How does a 63-residue minibinder hold a surface that is part greasy and part strongly charged? The target is a DUF86 domain-containing protein from Leptolyngbyaceae. At the site, its Pro68, Leu73, Ile88, Trp90, Ala91 and Ile92 offer hydrophobic surface, while Arg59, Lys69, Arg71 and Arg76 bring positive charge and Asp66, Glu87 and Glu96 bring negative charge. A binder side chain must therefore satisfy a greasy neighbour and a charged one at nearly the same spot. Every structure here is a computed model, and each stated effect on binding comes from a computational interface score, not from an experiment.

Target sequence: MPRDLHSLFDIVHSAELVVQYTNGVLEEDFSTDEQLQDATIRRLLVIGEAAGRISEAGRNELSTIDWPKIRGLRNRLVHEYDNISLEIVWAIAQTEMTDLVSKIKPLLPTEDQLSTEE

Starting design: NIKIIIIILTEIKEEIPKKLTKLEKKVDDDDDDNDEDKEEIDYLVMIQFELIAILYKLRKKLQ

The predicted pose of the binder on its target:
């Protein structure tokens, strides 16, 4: 029973936005674009907070996901306030988001499936 | 040699989730709050993100 569905949708949606925001972007352009940096970091914070809401049962069902790491995104980004490492943010955006989507999205109901439940 | 360093760091990165899983079960199963175990979880997560960034940069240099 997916009591965690809302949180899982938040994770996938935000992860897909990070991929979309950085698609075709060079690292040097990211490092000088404060608006893109802020948008990316905000999506990562949403992912971390949503991961904190996932129940123990949900984490056990999705055990291939490294939940301590994903929950740790928030602490890593918030704890380092004005000293956030853009190199870490960039690497997460480039290497971690597509993997995360690929593990969660196939298990989520599609819009058609949600519509037919009405 | 950059390739050897990448192999070693990748092996280390792949072991950290195993340690985290064991530590989180220990914290969840133990009625006592253990600040040292929670601090170790935070530290290991920090190392994971540092390794992600280092590996990204090293792999980029091979291109």
């Amino acid at each position: 029973m997916p009591r965690d569905l809302h949180s899982l949708f938040d994770i996938v949606h935000s992860a897909e936005l990070v991929v979309q925001y950085t698609n075709g972007v060079l690292e040097e352009d990211f490092s000088t674009d404060e608006q893109l940096q802020d948008a990316t970091i905000r999506r990562l914070l949403v992912i971390g907070e949503a991961a904190g809401r996932i129940s123990e049962a949900g984490r056990n069902e999705l055990s291939t996901i490294d939940w301590p790491k994903i929950r740790g995104l928030r602490n890593r980004l918030v704890h380092e306030y004005d000293n956030i490492s853009l190199e870490i943010v960039w690497a997460i955006a480039q290497t971690e988001m597509t993997d995360l989507v690929s593990k969660i999205k196939p298990l989520l109901p599609t819009e058609d499936q949600l519509s037919t439940e009405e | 040699n950059i390739k050897i360093i990448i192999i070693i760091l990748t092996e280390i990165k792949e072991e950290i989730p195993k340690k985290l899983t064991k530590l989180e079960k220990k914290v969840d199963d133990d009625d006592d709050d253990n600040d040292e175990d929670k601090e170790e979880i935070d530290y290991l997560v920090m190392i994971q993100f540092e390794l992600i960034a280092i590996l990204y940069k090293l792999r980029k240099k091979l291109q």

The starting design meets the target with two helices. Helix 1 brings Pro17, Leu20 and Glu24 towards the target's Asp66, Pro68 and Arg71. Helix 2 supplies the longer stretch from Val45 to Lys60. The starting design is the first current lead.

### Positions 15 and 48

Q: The first mutant is Glu15Lys/Gln48Glu. Glu15, on helix 1, has no steady target contact. Gln48, on helix 2, hydrogen-bonds to the target's Asp66 and lies against its Lys69. What happens when residue 48 becomes acidic?

A: The mutant is superior by the score and becomes the current lead. Glu48 keeps its contact with Lys69 but now sits near the like-charged Asp66, while Lys15 still touches nothing. Attraction to Lys69 may outweigh the repulsion, though the two substitutions are not separated.

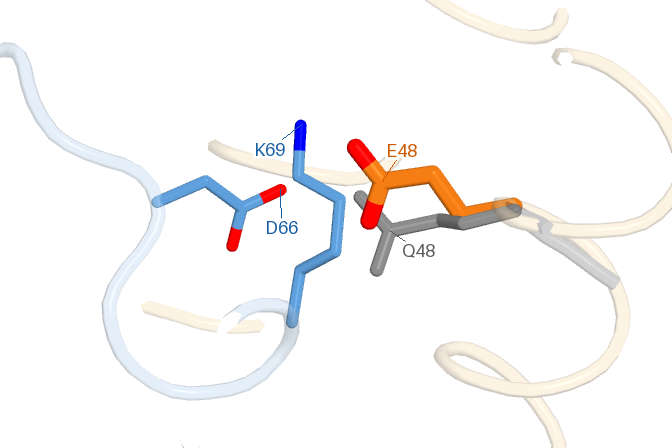
Close-up of Gln48Glu with the target's Asp66 and Lys69; the old side chain is gray, the new one orange and the target residues blue. In every panel, a dashed line is a polar contact in that particular model; the description keeps to bonds found in a majority of the models.

### Positions 49, 52 and 56

Q: Next comes Phe49Ile/Ile52Leu/Tyr56Lys, all on helix 2. Phe49 packs against the target's Lys69, Leu73 and Ile92, and Ile52 against Ala91 and Glu96. Tyr56 hydrogen-bonds to Trp90 and also covers Ala91, Gln94 and Thr95. Can other side chains do these jobs?

A: The predicted effect is strongly negative, and the current lead stays. The model no longer places the binder reliably, so no new contacts can be read. One likely factor is that Lys56 has no aromatic ring to set against Trp90, but the three substitutions came together.

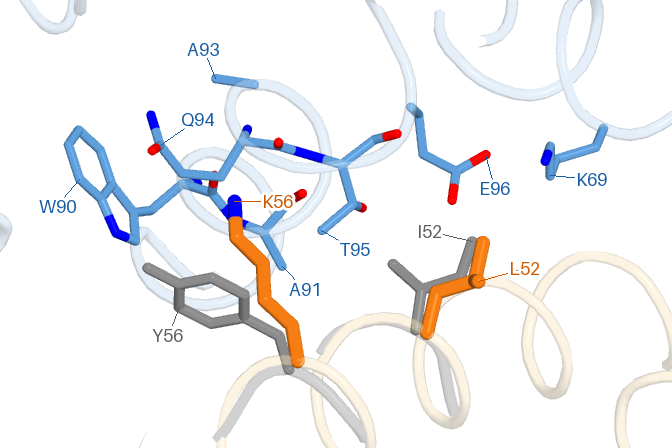
Close-up of Tyr56Lys and Ile52Leu, with the mutant laid onto the earlier design's pose, near the target's Trp90, Ala91, Gln94, Thr95 and Glu96.

### Positions 45, 48 and 57

Q: The mutant Val45Asp/Glu48Asp/Lys57Gln again alters helix 2. Val45 packs against the target's Lys69, Glu48 touches Lys69 close to Asp66, and Lys57 forms a salt bridge with Glu87. How does the interface respond?

A: It scores far below the current lead, which is kept. The prediction gives no dependable arrangement of the two chains. Neutral Gln57 cannot form a salt bridge with Glu87, which may contribute, although the shares of the three substitutions are unknown.

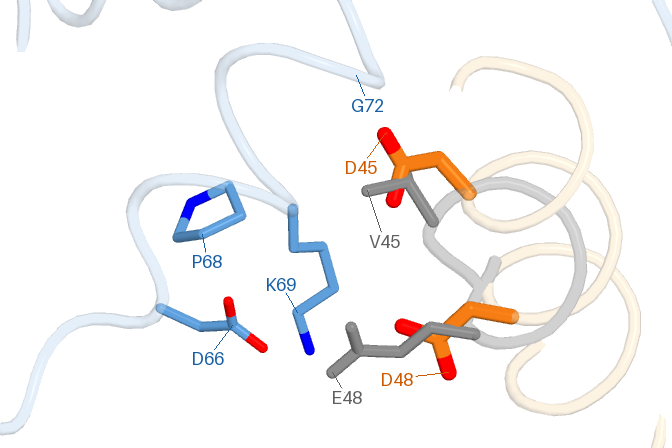
Close-up of Val45Asp and Glu48Asp near the target's Asp66, Pro68, Lys69 and Gly72.

### Position 49

Q: Phe49Leu is made alone. Phe49 sits mid-interface on helix 2, against the target's Lys69, Leu73 and Ile92. What follows when an aromatic ring gives way to a smaller, still greasy side chain?

A: By the model, this mutant is more likely to bind, and it becomes the current lead. Leu49 keeps Lys69 and Leu73 and exchanges Ile92 for Ile88. Nearby, Glu50 now meets Ile88 and Ile52 meets Ile92, while Val45 loses Lys69. A compact hydrophobic side chain probably suits this patch better than the bulky ring, and here the effect belongs to one substitution.

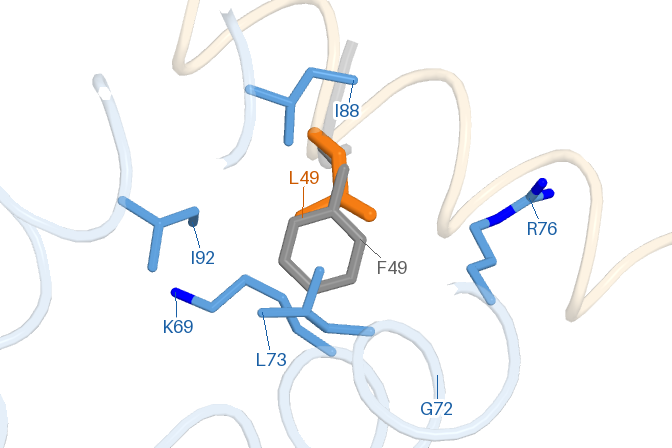
Close-up of Phe49Leu with the target's Lys69, Gly72, Leu73, Arg76, Ile88 and Ile92.

### Positions 1, 24 and 46

Q: Consider Asn1Ser/Glu24Gln/Met46Gly. Asn1 lies in a loop away from the target. Glu24, on helix 1, packs against the target's Pro68 and pairs with Arg71, and Met46, on helix 2, leans on Arg76. Where does the score go?

A: The mutant scores above the current lead and replaces it. Gln24 keeps Pro68 but gives up the salt bridge, Gly46 makes only slight contact with Arg76, and Ser1 remains remote. Elsewhere the binder's Lys25 pairs with the target's Glu56, and its Asp42 comes near the like-charged Glu80. The new Lys25 pairing may help, but the contacts do not fully explain the gain.

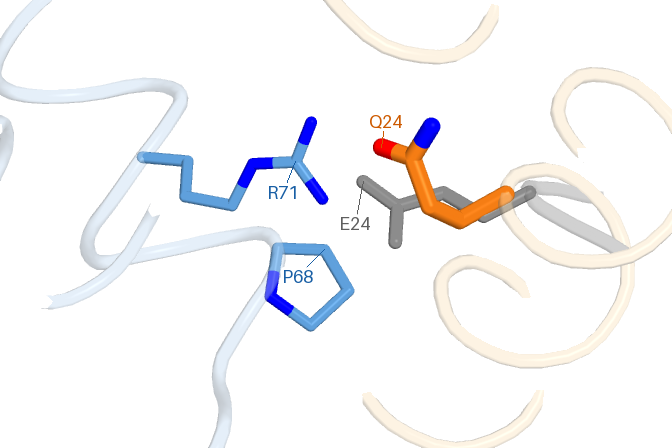
Close-up of Glu24Gln with the target's Pro68 and Arg71.

### Positions 3, 30 and 43

Q: Lys3Glu/Asp30Gly/Tyr43Phe changes one residue on helix 1, one in the loop and one on helix 2. None has a steady target contact. Does the score notice?

A: Hardly: the mutant is level with the current lead, which stays in place. The new residues also lack target contacts, and the one listed gain is Lys57 packing against the target's Glu87. Distance from the target is the likely reason that the changes in charge and polarity matter so little.

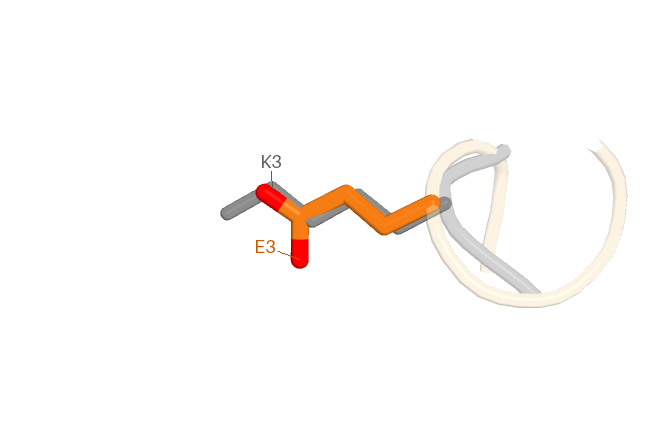
Close-up of Lys3Glu, with no target residue near enough to be drawn.

### Positions 45, 46 and 49

Q: Val45Met/Gly46Met/Leu49Phe enlarges three neighbours on helix 2. Val45 rests on the target's Gly72, Gly46 only grazes Arg76, and Leu49 packs against Lys69, Leu73 and Ile88. Will larger side chains cover the site better?

A: The mutant is far inferior by the score, so the current lead stands. Phe49 actually reaches more of the target, adding Gly72, Arg76 and Ile92. Met45 moves to Pro68, and Met46 still only grazes Arg76. Meanwhile Asp42 loses its salt bridge with Arg76 and Gln24 loses Pro68. The lost charge pair is a plausible cost of the added bulk, though no single substitution can be blamed.

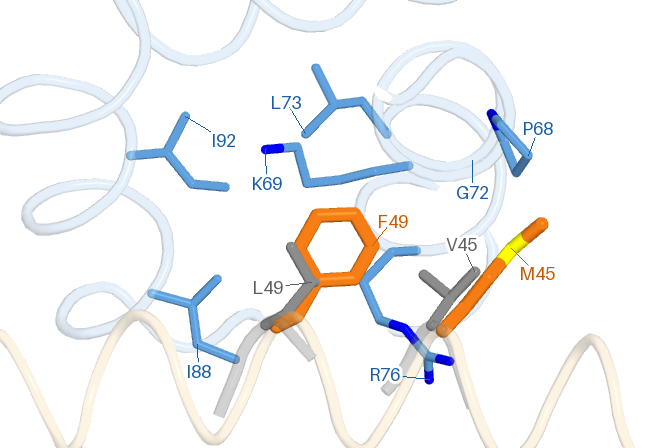
Close-up of Leu49Phe and Val45Met with the target's Pro68, Lys69, Gly72, Leu73, Arg76, Ile88 and Ile92.

### Positions 42, 48, 53 and 56

Q: Asp42Glu/Glu48Asp/Ala53Ser/Tyr56Gln swaps four helix 2 residues for chemical relatives or polar stand-ins. Asp42 holds the target's Arg76 through a salt bridge and a backbone hydrogen bond. Glu48 touches Lys69 near Asp66, Ala53 packs against Ile88, and Tyr56 bonds to Trp90 while covering Ala91, Gln94 and Thr95. Are the replacements close enough?

A: By the model, this mutant is much less likely to bind, and the current lead remains. No trustworthy placement emerges. Gln56 is polar but lacks the aromatic ring that faced Trp90, which may be part of the problem; the other three changes cannot be excluded.

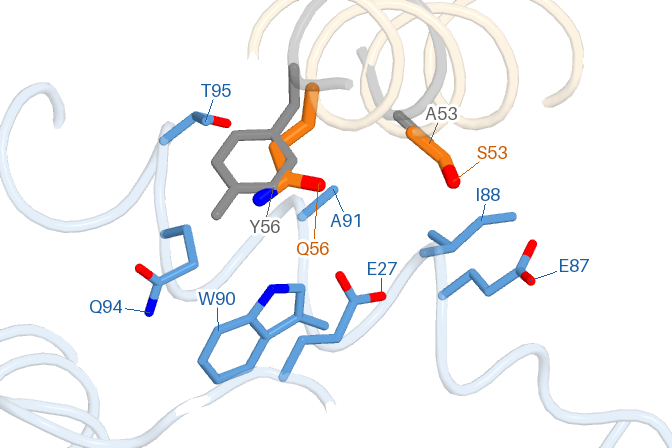
Close-up of Tyr56Gln and Ala53Ser with the target's Glu27, Glu87, Ile88, Trp90, Ala91, Gln94 and Thr95.

### Positions 49, 53 and 56

Q: In Leu49Tyr/Ala53Val/Tyr56Val, an aromatic residue appears at one helix 2 position and disappears from another. Leu49 packs against the target's Lys69, Leu73 and Ile88, Ala53 against Ile88, and Tyr56 against Trp90, Ala91, Gln94 and Thr95, with a hydrogen bond to Trp90. Do the changes balance?

A: They do not: the mutant scores below the current lead, which is retained. Tyr49 gains a hydrogen bond to the backbone of Lys69 and reaches Arg76 and Ile92, and Val53 adds Glu87. Val56, however, keeps only Ala91. Asp28 also pairs with Arg59, close to the like-charged Glu56. The small, nonpolar Val56 probably costs more than the new contacts return, but that remains an inference.

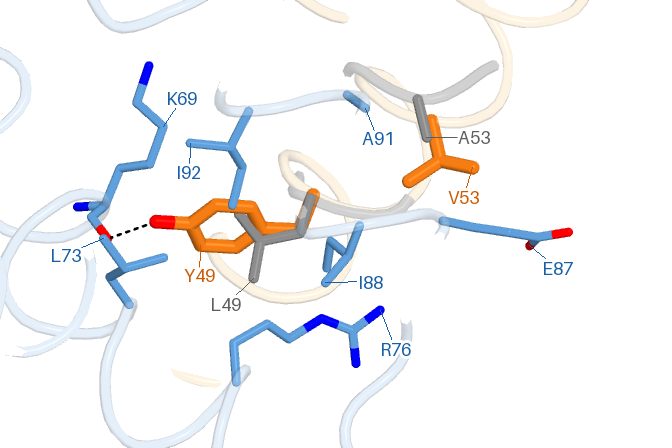
Close-up of Leu49Tyr and Ala53Val with the target's Lys69, Leu73, Arg76, Glu87, Ile88, Ala91 and Ile92.

### Positions 17, 24, 28 and 50

Q: Pro17Arg/Gln24Met/Asp28Tyr/Glu50Asp mostly concerns helix 1. Pro17 packs against the target's Asp66, Gln24 against Pro68, and Asp28 lightly approaches Arg59 and Arg71. On helix 2, Glu50 packs against Ile88. What does this new mix of charge and bulk do?

A: The predicted effect is negative, and large; the current lead is unchanged. The modelled complex is too uncertain to yield contacts. Asp28Tyr removes a negative charge near two arginines, a possible contributor among four entangled substitutions.

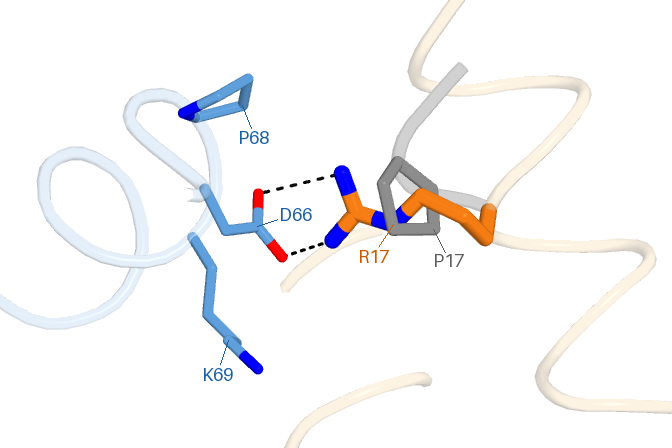
Close-up of Pro17Arg with the target's Asp66, Pro68 and Lys69.

### Positions 48, 52 and 56

Q: Glu48Asp/Ile52Lys/Tyr56Asp puts charged residues at three helix 2 positions. Glu48 touches the target's Lys69 near Asp66, Ile52 packs against Ile92 and Glu96, and Tyr56 covers Trp90, Ala91, Gln94 and Thr95 while bonding to Trp90. Can charge serve here?

A: The mutant falls far below the current lead, which holds its place. Again the model cannot settle on a binding arrangement. Asp56 is too small and too polar to replace the tyrosine's broad coverage, a likely but unisolated part of the loss.

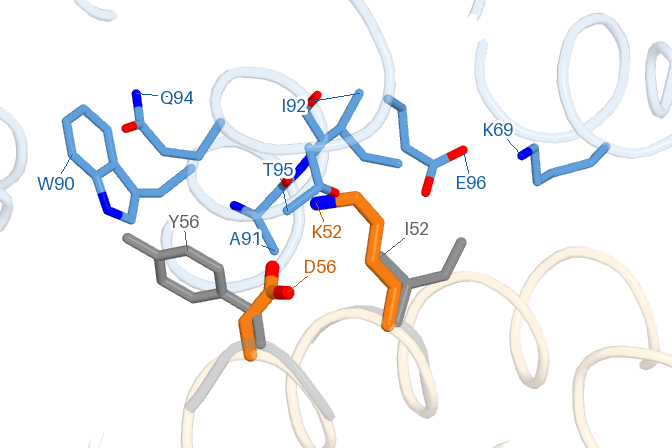
Close-up of Tyr56Asp and Ile52Lys, with the mutant laid onto the earlier design's pose, near the target's Trp90, Ala91, Ile92, Gln94, Thr95 and Glu96.

### Position 33

Q: Asp33Asn stands alone and removes one negative charge from the loop. Asp33 has no steady target contact. Is that charge useful from afar?

A: The score barely moves, and the current lead stays. Asn33 touches nothing either. Lys57 gains packing against the target's Glu87, and Asp42 is no longer close to Glu80. The loop charge is probably too remote to matter much.

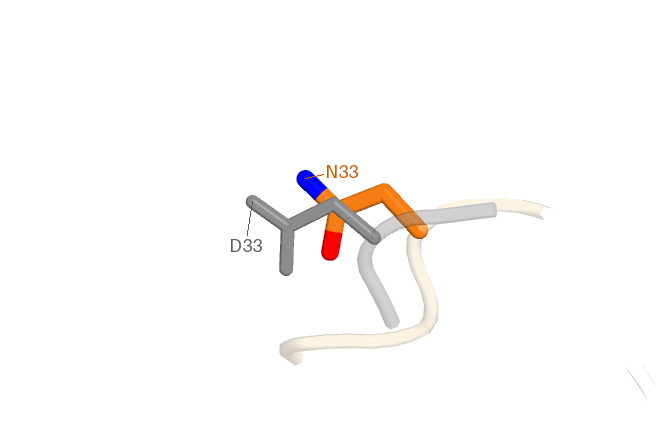
Close-up of Asp33Asn, with no target residue near enough to be drawn.

### Positions 33 and 43

Q: Asp33Asn/Tyr43Phe pairs the loop substitution with the loss of a hydroxyl group on helix 2. Neither original residue steadily touches the target. Does the combination behave differently?

A: It performs about as well as the current lead, which is kept. Both new residues stay clear of the target, and the small shifts at Lys57 and Asp42 are the same as with Asp33Asn alone. Neither polar group seems to be needed for the predicted interface.

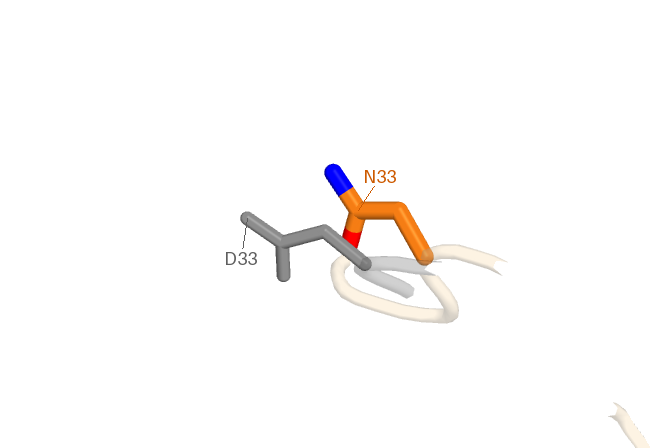
Close-up of Asp33Asn, made here with Tyr43Phe, with no target residue near enough to be drawn.

### Positions 20 and 34

Q: Leu20Asn/Asn34Val makes one residue more polar and another more greasy. Leu20, on helix 1, packs against the target's Pro68. Asn34, at the start of helix 2, has no steady contact. Which way does the score move?

A: Sharply down: the mutant is far inferior by the score, and the current lead continues. Asn20 only skims Pro68, and Val34 touches nothing. Pro17 loses Asp66, Gln24 loses Pro68 and Lys25 loses its salt bridge with Glu56, while Ile16 gains Pro68 and Val45 gains Lys69. Helix 1's hold has clearly changed, but the contacts do not show which substitution is responsible.

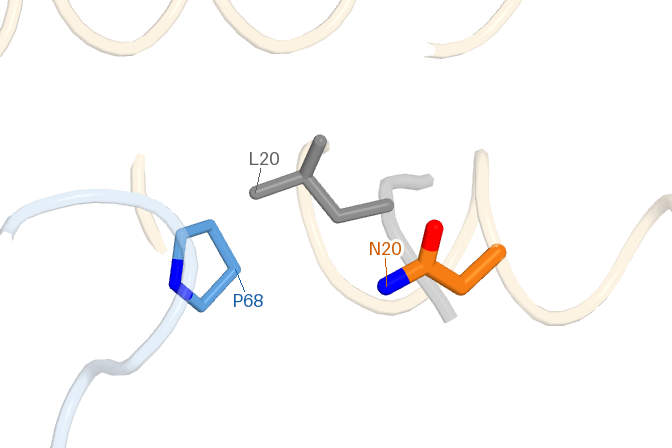
Close-up of Leu20Asn, with the old binder laid onto the new pose, near the target's Pro68.

### Positions 48 and 60

Q: Glu48Arg/Lys60Glu reverses two charges on helix 2. Glu48 touches the target's Lys69 close to Asp66, and Lys60 has no steady contact in the current lead. Might Arg48 favour Asp66?

A: By the model, the mutant is much less likely to bind, so the current lead stays. No dependable pose is available to show whether Arg48 meets Asp66. Repulsion between Arg48 and Lys69 is a reasonable suspicion, with Lys60Glu as a confounder.

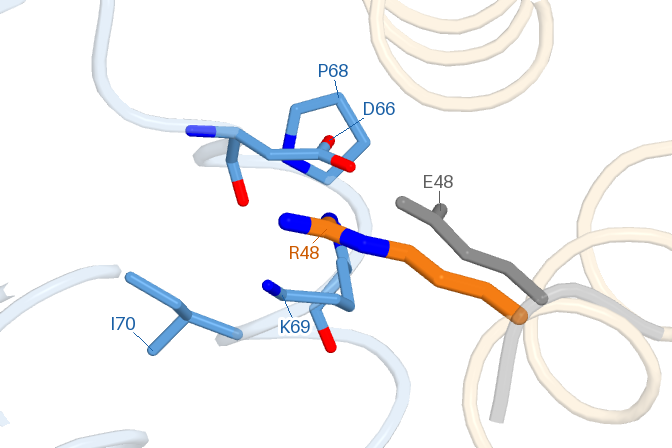
Close-up of Glu48Arg, with the mutant laid onto the earlier design's pose, near the target's Asp66, Pro68, Lys69 and Ile70.

### Positions 17, 24 and 46

Q: Pro17Val/Gln24Asp/Gly46Met touches both helices. Pro17 packs against the target's Asp66, Gln24 against Pro68, and Gly46 grazes Arg76. What does the exchange bring?

A: No real change in score, so the current lead is not replaced. Val17 keeps Asp66, Asp24 keeps Pro68 and adds a salt bridge with Arg71, and Met46 packs against Arg76. Asp28 also pairs with Arg59. In return, Lys25 loses Glu56 and Asp42 loses its backbone hydrogen bond to Arg76. The gains and losses in polar contacts may roughly cancel.

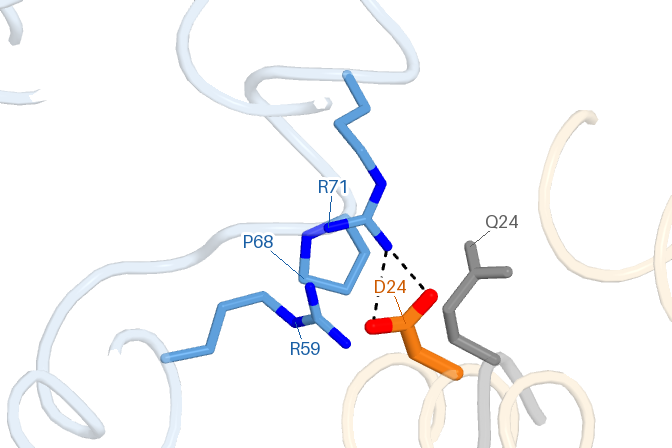
Close-up of Gln24Asp with the target's Arg59, Pro68 and Arg71.

### Positions 19, 20, 21 and 30

Q: Lys19Arg/Leu20Asn/Thr21Ser/Asp30Gly changes three helix 1 residues and one in the loop. Leu20 packs against the target's Pro68 and Thr21 just grazes it; Lys19 and Asp30 have no steady contact. How does this set fare?

A: The predicted effect is positive, and this mutant becomes the current lead. Asn20 packs against Pro68, while Arg19, Ser21 and Gly30 make no steady contact. Asp28 now packs against Glu56 despite their like charges and forms a salt bridge with Arg59. Gln24 loses Pro68 and Lys25 loses Glu56. The Asp28–Arg59 attraction may help, but none of the four substitutions can claim the gain.

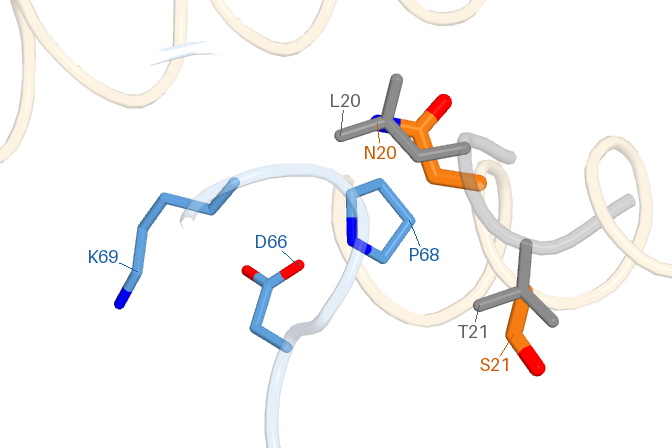
Close-up of Leu20Asn and Thr21Ser with the target's Asp66, Pro68 and Lys69.

### Positions 20, 42 and 49

Q: Asn20Tyr/Asp42Val/Leu49Asp alters both helices. Asn20 packs against the target's Pro68. Asp42 holds Arg76 by a salt bridge and a backbone hydrogen bond, and Leu49 packs against Lys69, Leu73 and Ile88. Can these roles be recast?

A: The mutant scores far below the current lead, which stays. The model finds no convincing placement. Asp49 would set a charge against greasy Leu73 and Ile88, a likely handicap, though the other two substitutions may matter as much.

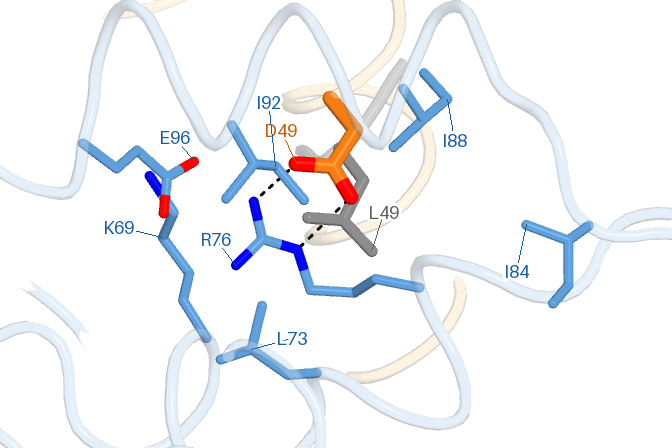
Close-up of Leu49Asp with the target's Lys69, Leu73, Arg76, Ile84, Ile88, Ile92 and Glu96.

### The best design

The overall best is the mutant that introduced Lys19Arg/Leu20Asn/Thr21Ser/Asp30Gly, built on the earlier gains Glu15Lys/Gln48Glu, Phe49Leu and Asn1Ser/Glu24Gln/Met46Gly. By the score it is far superior to the starting design, and the model places it with confidence.

Final design: SIKIIIIILTEIKEKIPKRNSKLQKKVDDGDDDNDEDKEEIDYLVGIELELIAILYKLRKKLQ

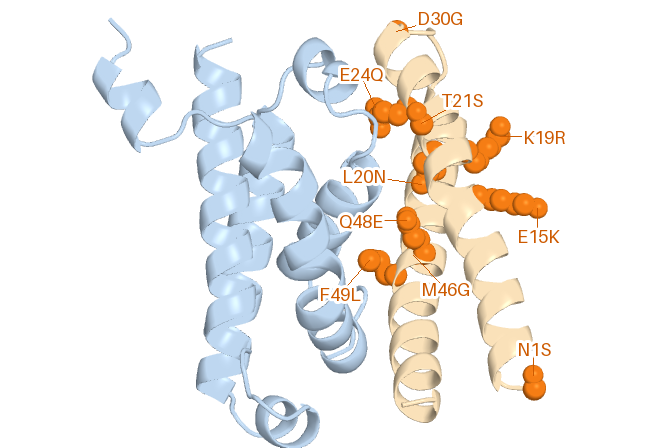
The whole final complex, with the target pale blue, the binder pale orange and the side chains that differ from the start shown as orange spheres.

### What this target wants from a binder

The predictions favor a helix 2 that carries most of the interface. Position 49 gives the clearest lesson: leucine beats phenylalanine when changed alone, resting on the target's Lys69, Leu73 and Ile88. Isoleucine, phenylalanine, tyrosine and aspartate there all appear in losing groups. Position 56 favors tyrosine, which covers Trp90 and its neighbours; lysine, glutamine, valine and aspartate all accompany losses, though never alone.

Charge needs careful placement. Glutamate at 48 is favored beside Lys69, while aspartate and arginine occur only in losing groups. Asp42 for Arg76 and Lys57 for Glu87 are sensible pairings to keep, but neither has been tested in isolation. Val45, Ile52 and Ala53 supply modest hydrophobic contacts, and every group that changes them loses.

Helix 1 is more forgiving. Position 17 accepts proline or valine against Asp66, and position 24 accepts glutamine or aspartate near Pro68. Asparagine at 20 appears in both a large loss and a gain, so its own effect is unresolved. Asp28 can pair with Arg59, but that contact alone does not ensure a better score. Asp33 and Tyr43, away from the target, can change with little predicted effect.

What the predictions advise against is extra bulk at 45 and 49, charge in place of grease at 49, and loss of the aromatic ring at 56. More contacts do not guarantee a better score: Phe49 and Tyr49 both reach more of the target than Leu49, yet both sit in inferior mutants.